# A nanobody against a DUF177 domain-containing protein

## The starting interface

The target is a DUF177 domain-containing protein from Verrucomicrobiota, possibly just one domain of it. Every structure and binding outcome here is computed, and none is measured.

Target sequence: MKLNELKTILRSHPSAYPRFILPDGDQVAAHFHITEVGHVTKRFIDCGGTLHDKADTCLLGTYVADDVEHRLDAGTFAKILDLGAQVLPHDDLDVEVEYDCCVVAQYPVTTARVAGEQIELQLGEKHTDCLAKEKCGIDGEGCGSGETAETAAAPSCC

Starting nanobody: QVQLQESGGGLVQSGGSLRLSCAASRNIVGKALMGWYRQAPGNQRELVASIGAYDKTNYVDSVKGRFTISRDIAENTVYLQMNSLNPEDTAVYYCKGQWLDRGYLNEYWGKGTQVTVSS

A model of the two together, with the target as the first chain:
Amino acid sequence: MKLNELKTILRSHPSAYPRFILPDGDQVAAHFHITEVGHVTKRFIDCGGTLHDKADTCLLGTYVADDVEHRLDAGTFAKILDLGAQVLPHDDLDVEVEYDCCVVAQYPVTTARVAGEQIELQLGEKHTDCLAKEKCGIDGEGCGSGETAETAAAPSCC
Amino acid sequence: QVQLQESGGGLVQSGGSLRLSCAASRNIVGKALMGWYRQAPGNQRELVASIGAYDKTNYVDSVKGRFTISRDIAENTVYLQMNSLNPEDTAVYYCKGQWLDRGYLNEYWGKGTQVTVSS
Repeated sequence: MKLNELKTILRSHPSAYPRFILPDGDQVAAHFHITEVGHVTKRFIDCGGTLHDKADTCLLGTYVADDVEHRLDAGTFAKILDLGAQVLPHDDLDVEVEYDCCVVAQYPVTTARVAGEQIELQLGEKHTDCLAKEKCGIDGEGCGSGETAETAAAPSCC
Repeated sequence: QVQLQESGGGLVQSGGSLRLSCAASRNIVGKALMGWYRQAPGNQRELVASIGAYDKTNYVDSVKGRFTISRDIAENTVYLQMNSLNPEDTAVYYCKGQWLDRGYLNEYWGKGTQVTVSS
């Protein structure tokens, strides 16, 4: 989900309350704060030796404290996102959420759904993969040590 | 509380220049995202320019190359230099400052200053 799409939905329903839904269906506590609006870039050399400049992302830092009465409405959330103008190159960036439950993890925002007085922001999962499968001979000798967890076929390349 | 006070508005001929100033009552200009907005009659208030961290500036396309936002952190003041003005720049210009403090949004607006560009 792009940052400009998220801002549009939030501004269209300014009195609604955004809620993050984790991939397992659990929810981030209702009294969460957005504490960071960040720009993340990734540059790397893949296992085939090709240099990649990854697309930039907007990473939202979250924090859950003991102020259990706190609620972030969509209008205020949109204004917090506008602070990103200081660090973001543009609003055509994928949005990710950083959340600390048991470990600090980063989740893409996949979809938004207006549900009564709430905006449900579905968080997805990120998975490791090999970007150079064709160069690494993925058809039986590719990247990934012993394949992905679901398939046992892909050999290591990274 | 923070008060923002704009000054420097007025009447100017097309092609002329004005410099707007926004003085803040507290030391926020160095930490806040500071912005100039304008509202013409019958229109919504729109962003004109902003300045924030690392002196990063943003401009709406219609003012690029003509307007320059700057700040003086020591004087706690933000400026908008407006050159090559045209009648479409006629509006009330508002200063805004916003920042996060431990997850809470602070946002303050000035009262506005009128800019009128005659043809």

Residues are numbered sequentially along each chain, not by an antibody scheme.

The nanobody sits against a helical stretch of the target and a neighbouring strand. L33 in CDR1 rests on the target's helical L83 and Q86. In CDR2, A53 touches Q86 and hydrogen-bonds to it through its own backbone, while K56 reaches the backbone of the target's A85 and L88.

CDR3 spans both surfaces. Its Q98, L105 and E107 lie along the helix, and L100 bridges the target's helical I80 and strand residue T35. The binder's G103 and Y104 meet H33 on the strand, with Y104 also reaching the loop residues D67 and H70.

Each mutant carries one swap in the nanobody and is compared with the baseline, the best design so far.

## CDR3 across helix and strand

Is L105R likely to hurt the interaction? Yes, the predicted damage is large. The binder's L105 nestles against the target's T76, K79 and I80, whereas the arginine mutant has no reliable pose. A positive charge probably suits neither the nonpolar I80 nor the nearby lysine.

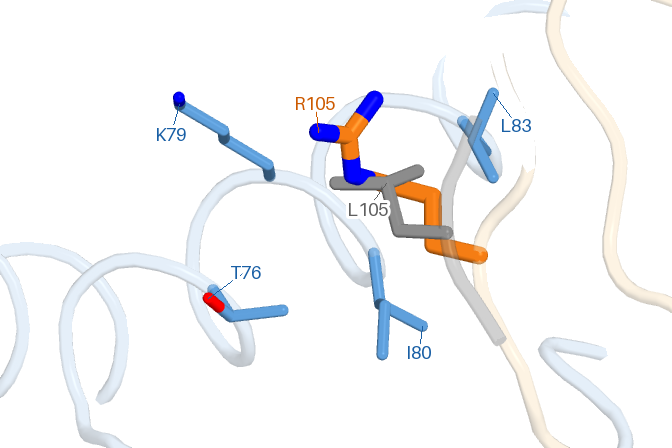
L105R beside the target's T76, K79, I80 and L83, with the old side chain gray, the new one orange and target residues blue. Each close-up shows one of several predicted models, with close polar atoms joined by dashes; some don't hold up in repeat predictions, and the text doesn't count them.

Is R102Y a favourable change? It is neutral, with predicted binding about the same. Arginine and tyrosine both merely graze the target's H33, so this side chain seems to contribute little. The binder's A53 stops packing against Q86 at no evident cost, and the baseline keeps R102.

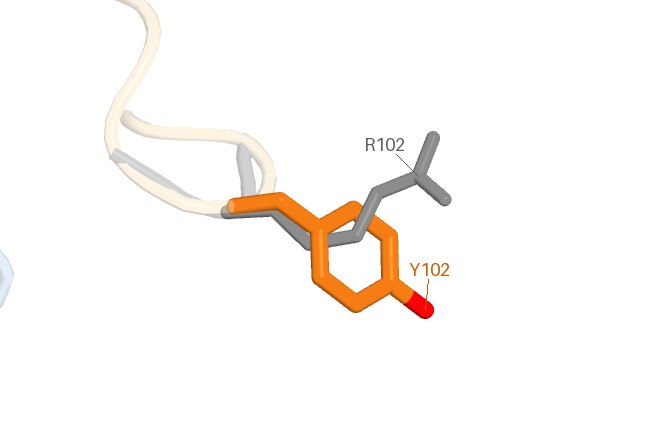
R102Y, with no target residue near enough to draw.

How does G103R look for binding? Promising: predicted binding improves, and this mutant becomes the baseline. Glycine offers only a backbone hydrogen bond to the target's H33. Arginine keeps it, adds packing and further hydrogen bonding to H33, and forms a salt bridge with D67. The binder's Y104 lets go of H70, but filling the space beside the strand apparently outweighs that.

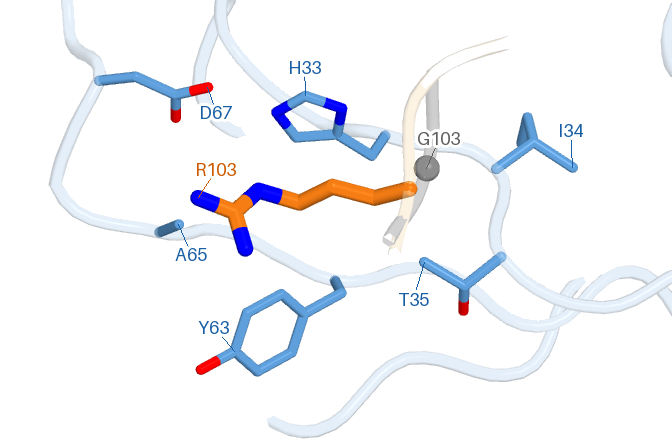
G103R with the target's H33, I34, T35, Y63, A65 and D67.

What is the impact of D101S? Strongly negative, the prediction says. Neither aspartate nor serine holds a steady contact with the target. The binder's R103 gains packing on Y63 and loses some hydrogen bonding to H33, which hardly explains so large a drop. D101 may help shape CDR3.

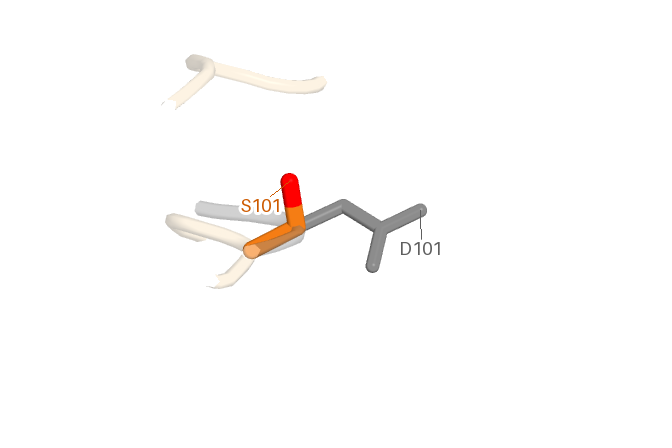
D101S, with no target residue close enough to appear.

## CDR1, CDR2 and the strand-side tyrosine

Does G52Y make the nanobody bind better? No, it is predicted to bind far worse. The CDR2 glycine only brushes the target's Q86, and with tyrosine no dependable pose emerges. There is probably no room for a ring so close to the helix.

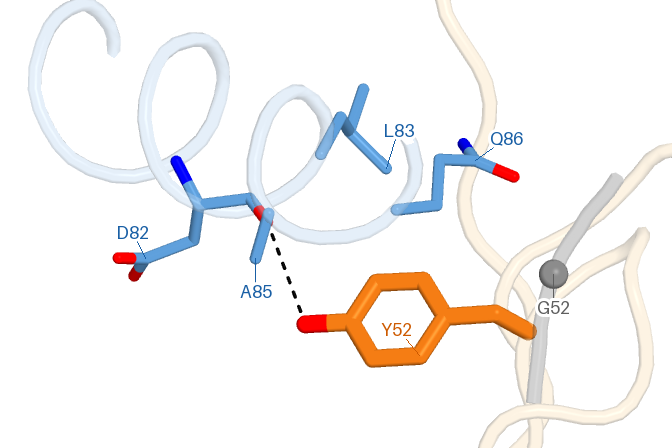
G52Y with the target's D82, L83, A85 and Q86.

Should we expect Y104T to hurt the interaction? Yes, the model points to weaker binding. The binder's tyrosine lies against the target's H33 and hydrogen-bonds to D67, while threonine, probably too short, makes no lasting contact. Its neighbour R103 picks up T35 but loses the D67 salt bridge and some hydrogen bonding to H33.

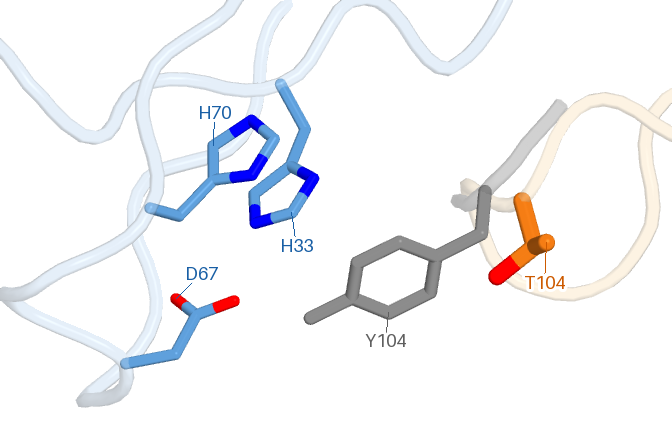
Y104T with the target's H33, D67 and H70.

Is K56V favourable for binding? No, it is computed to be unfavourable. Valine still touches the target's Q86, but cannot make lysine's hydrogen bonds to the backbone of A85 and L88. Carbonyls near the end of a helix often welcome an amino group, which plausibly explains the loss. The binder's R103 also gives up some hydrogen bonding to H33.

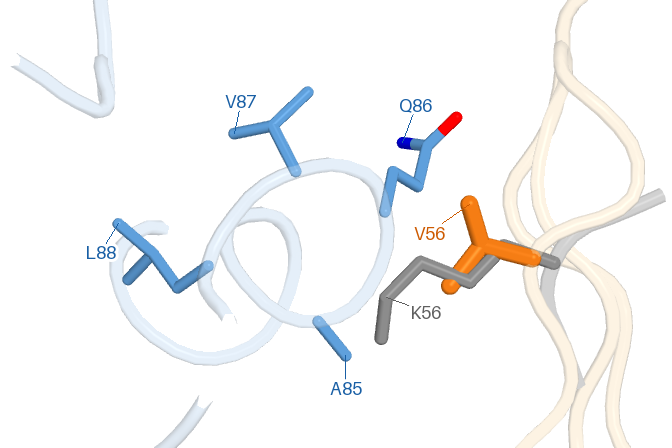
K56V with the target's A85, Q86, V87 and L88.

How does L33W look? Very poor, with a steep fall in predicted binding. The CDR1 leucine fits against the target's L83 and Q86, but the tryptophan mutant cannot be placed with confidence. Tryptophan is hydrophobic too, so its bulk or shape is the likely problem.

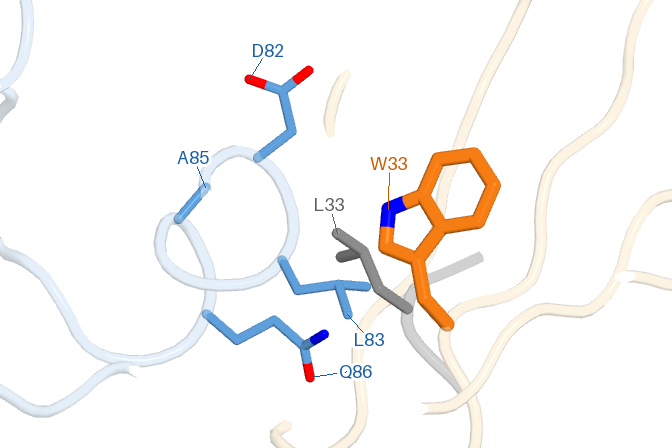
L33W with the target's D82, L83, A85 and Q86.

## The helix face and the D67 loop

How would you describe the impact of Q98L? Positive in the prediction, so the swap joins G103R in the baseline. In the preceding baseline, the CDR3 glutamine touches the target's L83 and hydrogen-bonds to the backbone of K79. Leucine gives up that bond and packs against both residues. Nonpolar contact with L83 and the lysine's carbon chain seems to be worth more here.

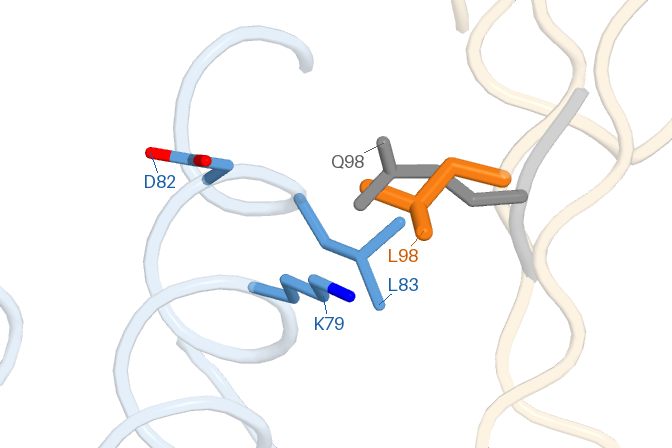
Q98L with the target's K79, D82 and L83.

Does L105G strengthen binding? No, predicted binding drops sharply. Glycine removes the side chain that covers the target's T76, K79 and I80, and no trustworthy pose remains. It adds neither charge nor bulk, which suggests that leucine's packing itself matters, though extra loop flexibility could contribute.

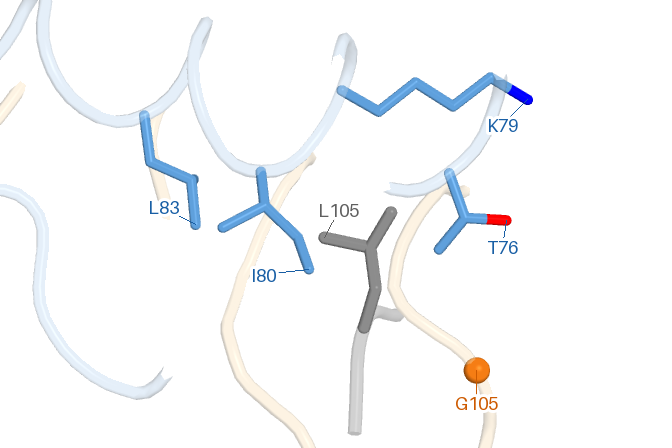
L105G laid onto the earlier design's pose, with the target's T76, K79, I80 and L83.

Is Y104R likely to harm the interaction? Yes, binding is expected to weaken. Arginine could in principle pair with the target's D67, yet it finds no stable partner. Tyrosine's contacts with H33 and D67 vanish, along with the salt bridge from the binder's R103. Taken with Y104T, this suggests that the ring does a job that polarity or length alone cannot.

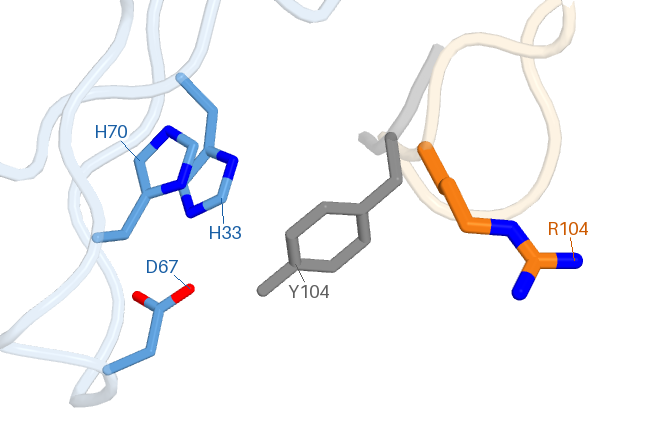
Y104R with the target's H33, D67 and H70.

Is L105F a favourable change? No, it is modelled as highly unfavourable. Phenylalanine touches the same target residues as leucine: T76, K79 and I80. However, the binder's L98 loses K79, and Y104 loses both H33 and D67. The larger ring may hold its own place by displacing its neighbours.

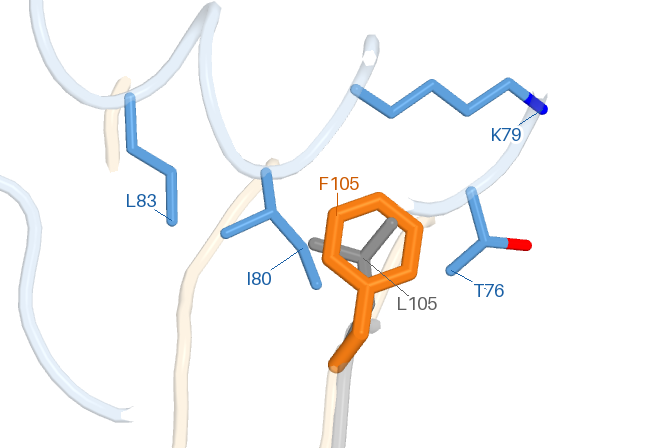
L105F with the target's T76, K79, I80 and L83.

How does L33D look for binding? Poor: the computed interaction deteriorates greatly. In this baseline the binder's leucine contacts the target's L83, A85 and Q86, while aspartate leaves the pose uncertain. Burying a charge against L83 is probably costly. Together with L33W, this points to a need for a medium-sized nonpolar side chain.

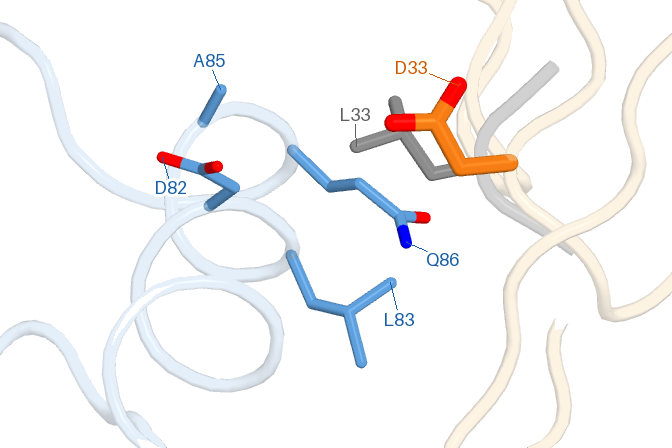
L33D with the target's D82, L83, A85 and Q86.

What impact does L105M have? A large negative one, according to the model. Methionine keeps the target's K79 and I80 but trades T76 for L83, and the binder's R103 loses its salt bridge to D67. Arginine, glycine, phenylalanine and methionine all fall well short, so the site appears to need leucine's branched shape as well as its hydrophobicity.

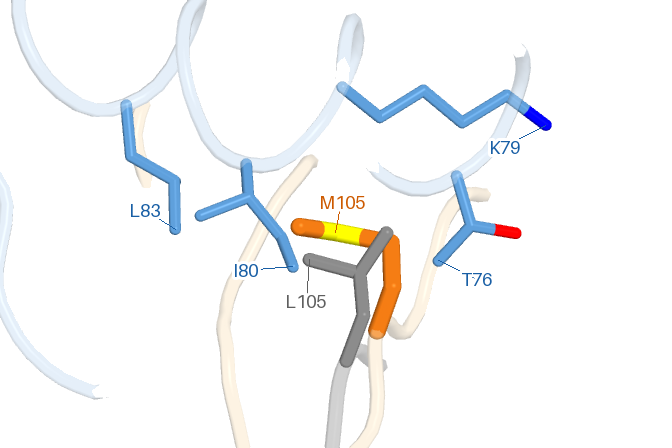
L105M with the target's T76, K79, I80 and L83.

## CDR3 between H33 and K79

Does R103L make the nanobody bind better? Yes, predicted binding rises, and the baseline now carries L103 alongside L98. Leucine retains the backbone hydrogen bond and packing at the target's H33 and adds packing on Y63. It gives up arginine's extra hydrogen bonding and the D67 salt bridge. Arginine's advantage over glycine may therefore come mostly from covering this surface, which leucine can do without a charge.

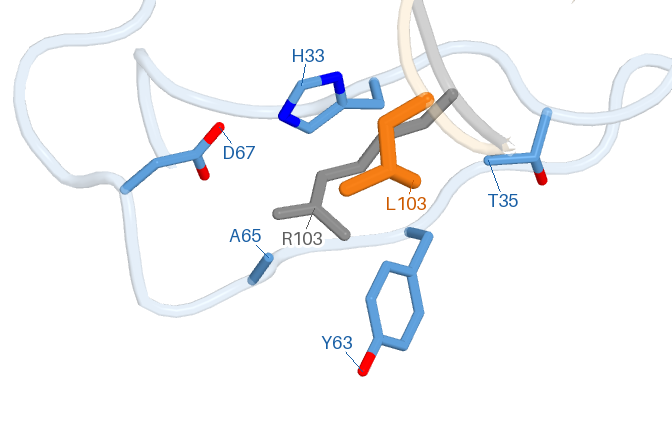
R103L with the target's H33, T35, Y63, A65 and D67.

Is L98P likely to hurt the interaction? Yes, the predicted loss is severe. Leucine lies against the target's K79 and L83, whereas the proline mutant yields no convincing pose. Proline has less reach and lacks a backbone NH, so it may both remove packing and distort the base of CDR3.

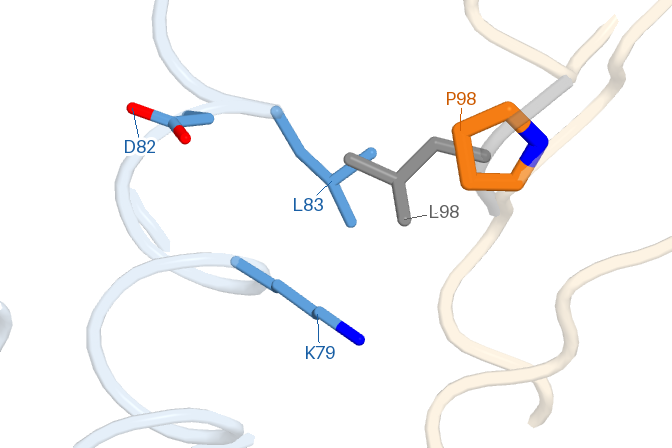
L98P with the target's K79, D82 and L83.

Is E107G favourable? No, the prediction is for weaker binding. The binder's glutamate leans on the target's K79 and forms a salt bridge with it, while glycine has no steady contact. That pairing appears useful, although this swap cannot separate charge from packing or loop stiffness.

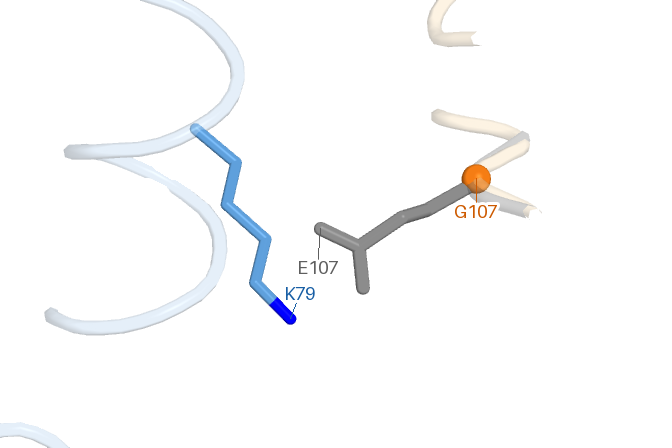
E107G with the target's K79.

How does L100N look? Very poor, with much weaker modelled binding. Leucine rests on the target's T35, while asparagine only skims I34 and L83. The binder's L105 gains contact with L83, which evidently does not compensate. A polar amide probably fills the space between strand and helix badly.

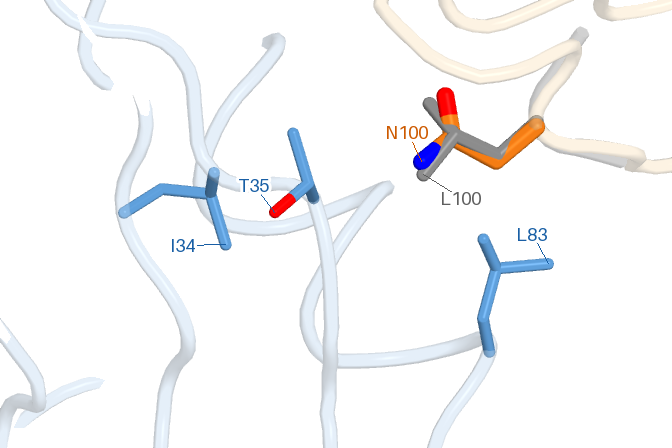
L100N with the target's I34, T35 and L83.

## The resulting interface

The best design overall carries Q98L and G103L, the latter reached by way of arginine. It is predicted to bind far better than the starting nanobody, with a confidently modelled interface in which the binder's N58 also hydrogen-bonds to the backbone of the target's A85.

Final nanobody: QVQLQESGGGLVQSGGSLRLSCAASRNIVGKALMGWYRQAPGNQRELVASIGAYDKTNYVDSVKGRFTISRDIAENTVYLQMNSLNPEDTAVYYCKGLWLDRLYLNEYWGKGTQVTVSS

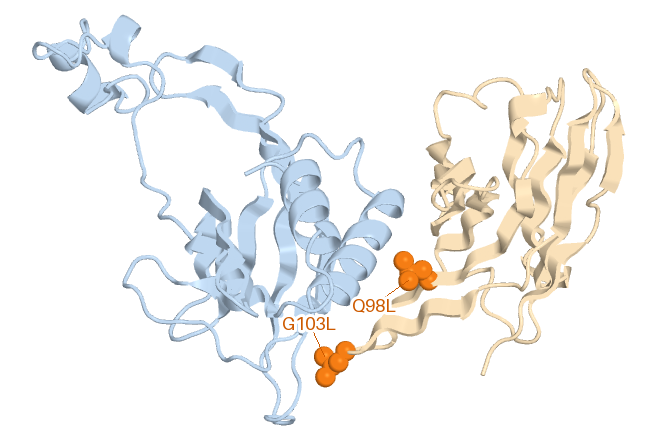
The whole final complex, with the target pale blue, the binder pale orange and side chains that differ from the start as orange spheres.

## What this target wants

The predictions favour closely fitted nonpolar side chains. Along the target's helix, that means leucine at binder position 33 against L83 and Q86, at 98 against K79 and L83, and at 105 against T76, K79 and I80. On the strand side, they favour L100 against T35 and L103 against H33 and Y63.

Around that packing, they favour keeping the binder's Y104 for H33 and D67, K56 for the backbone of A85 and L88, and E107 for K79. D101 is worth retaining despite having no steady contact, while position 102 accepts arginine or tyrosine.

The predictions argue against large rings at binder positions 33, 52 and 105, charge at 33 or 105, a polar amide at 100 and proline at 98. Even methionine is a poor stand-in at 105. Extra polar bonds are no guarantee either: at both 98 and 103, the predictions prefer a leucine that gives them up.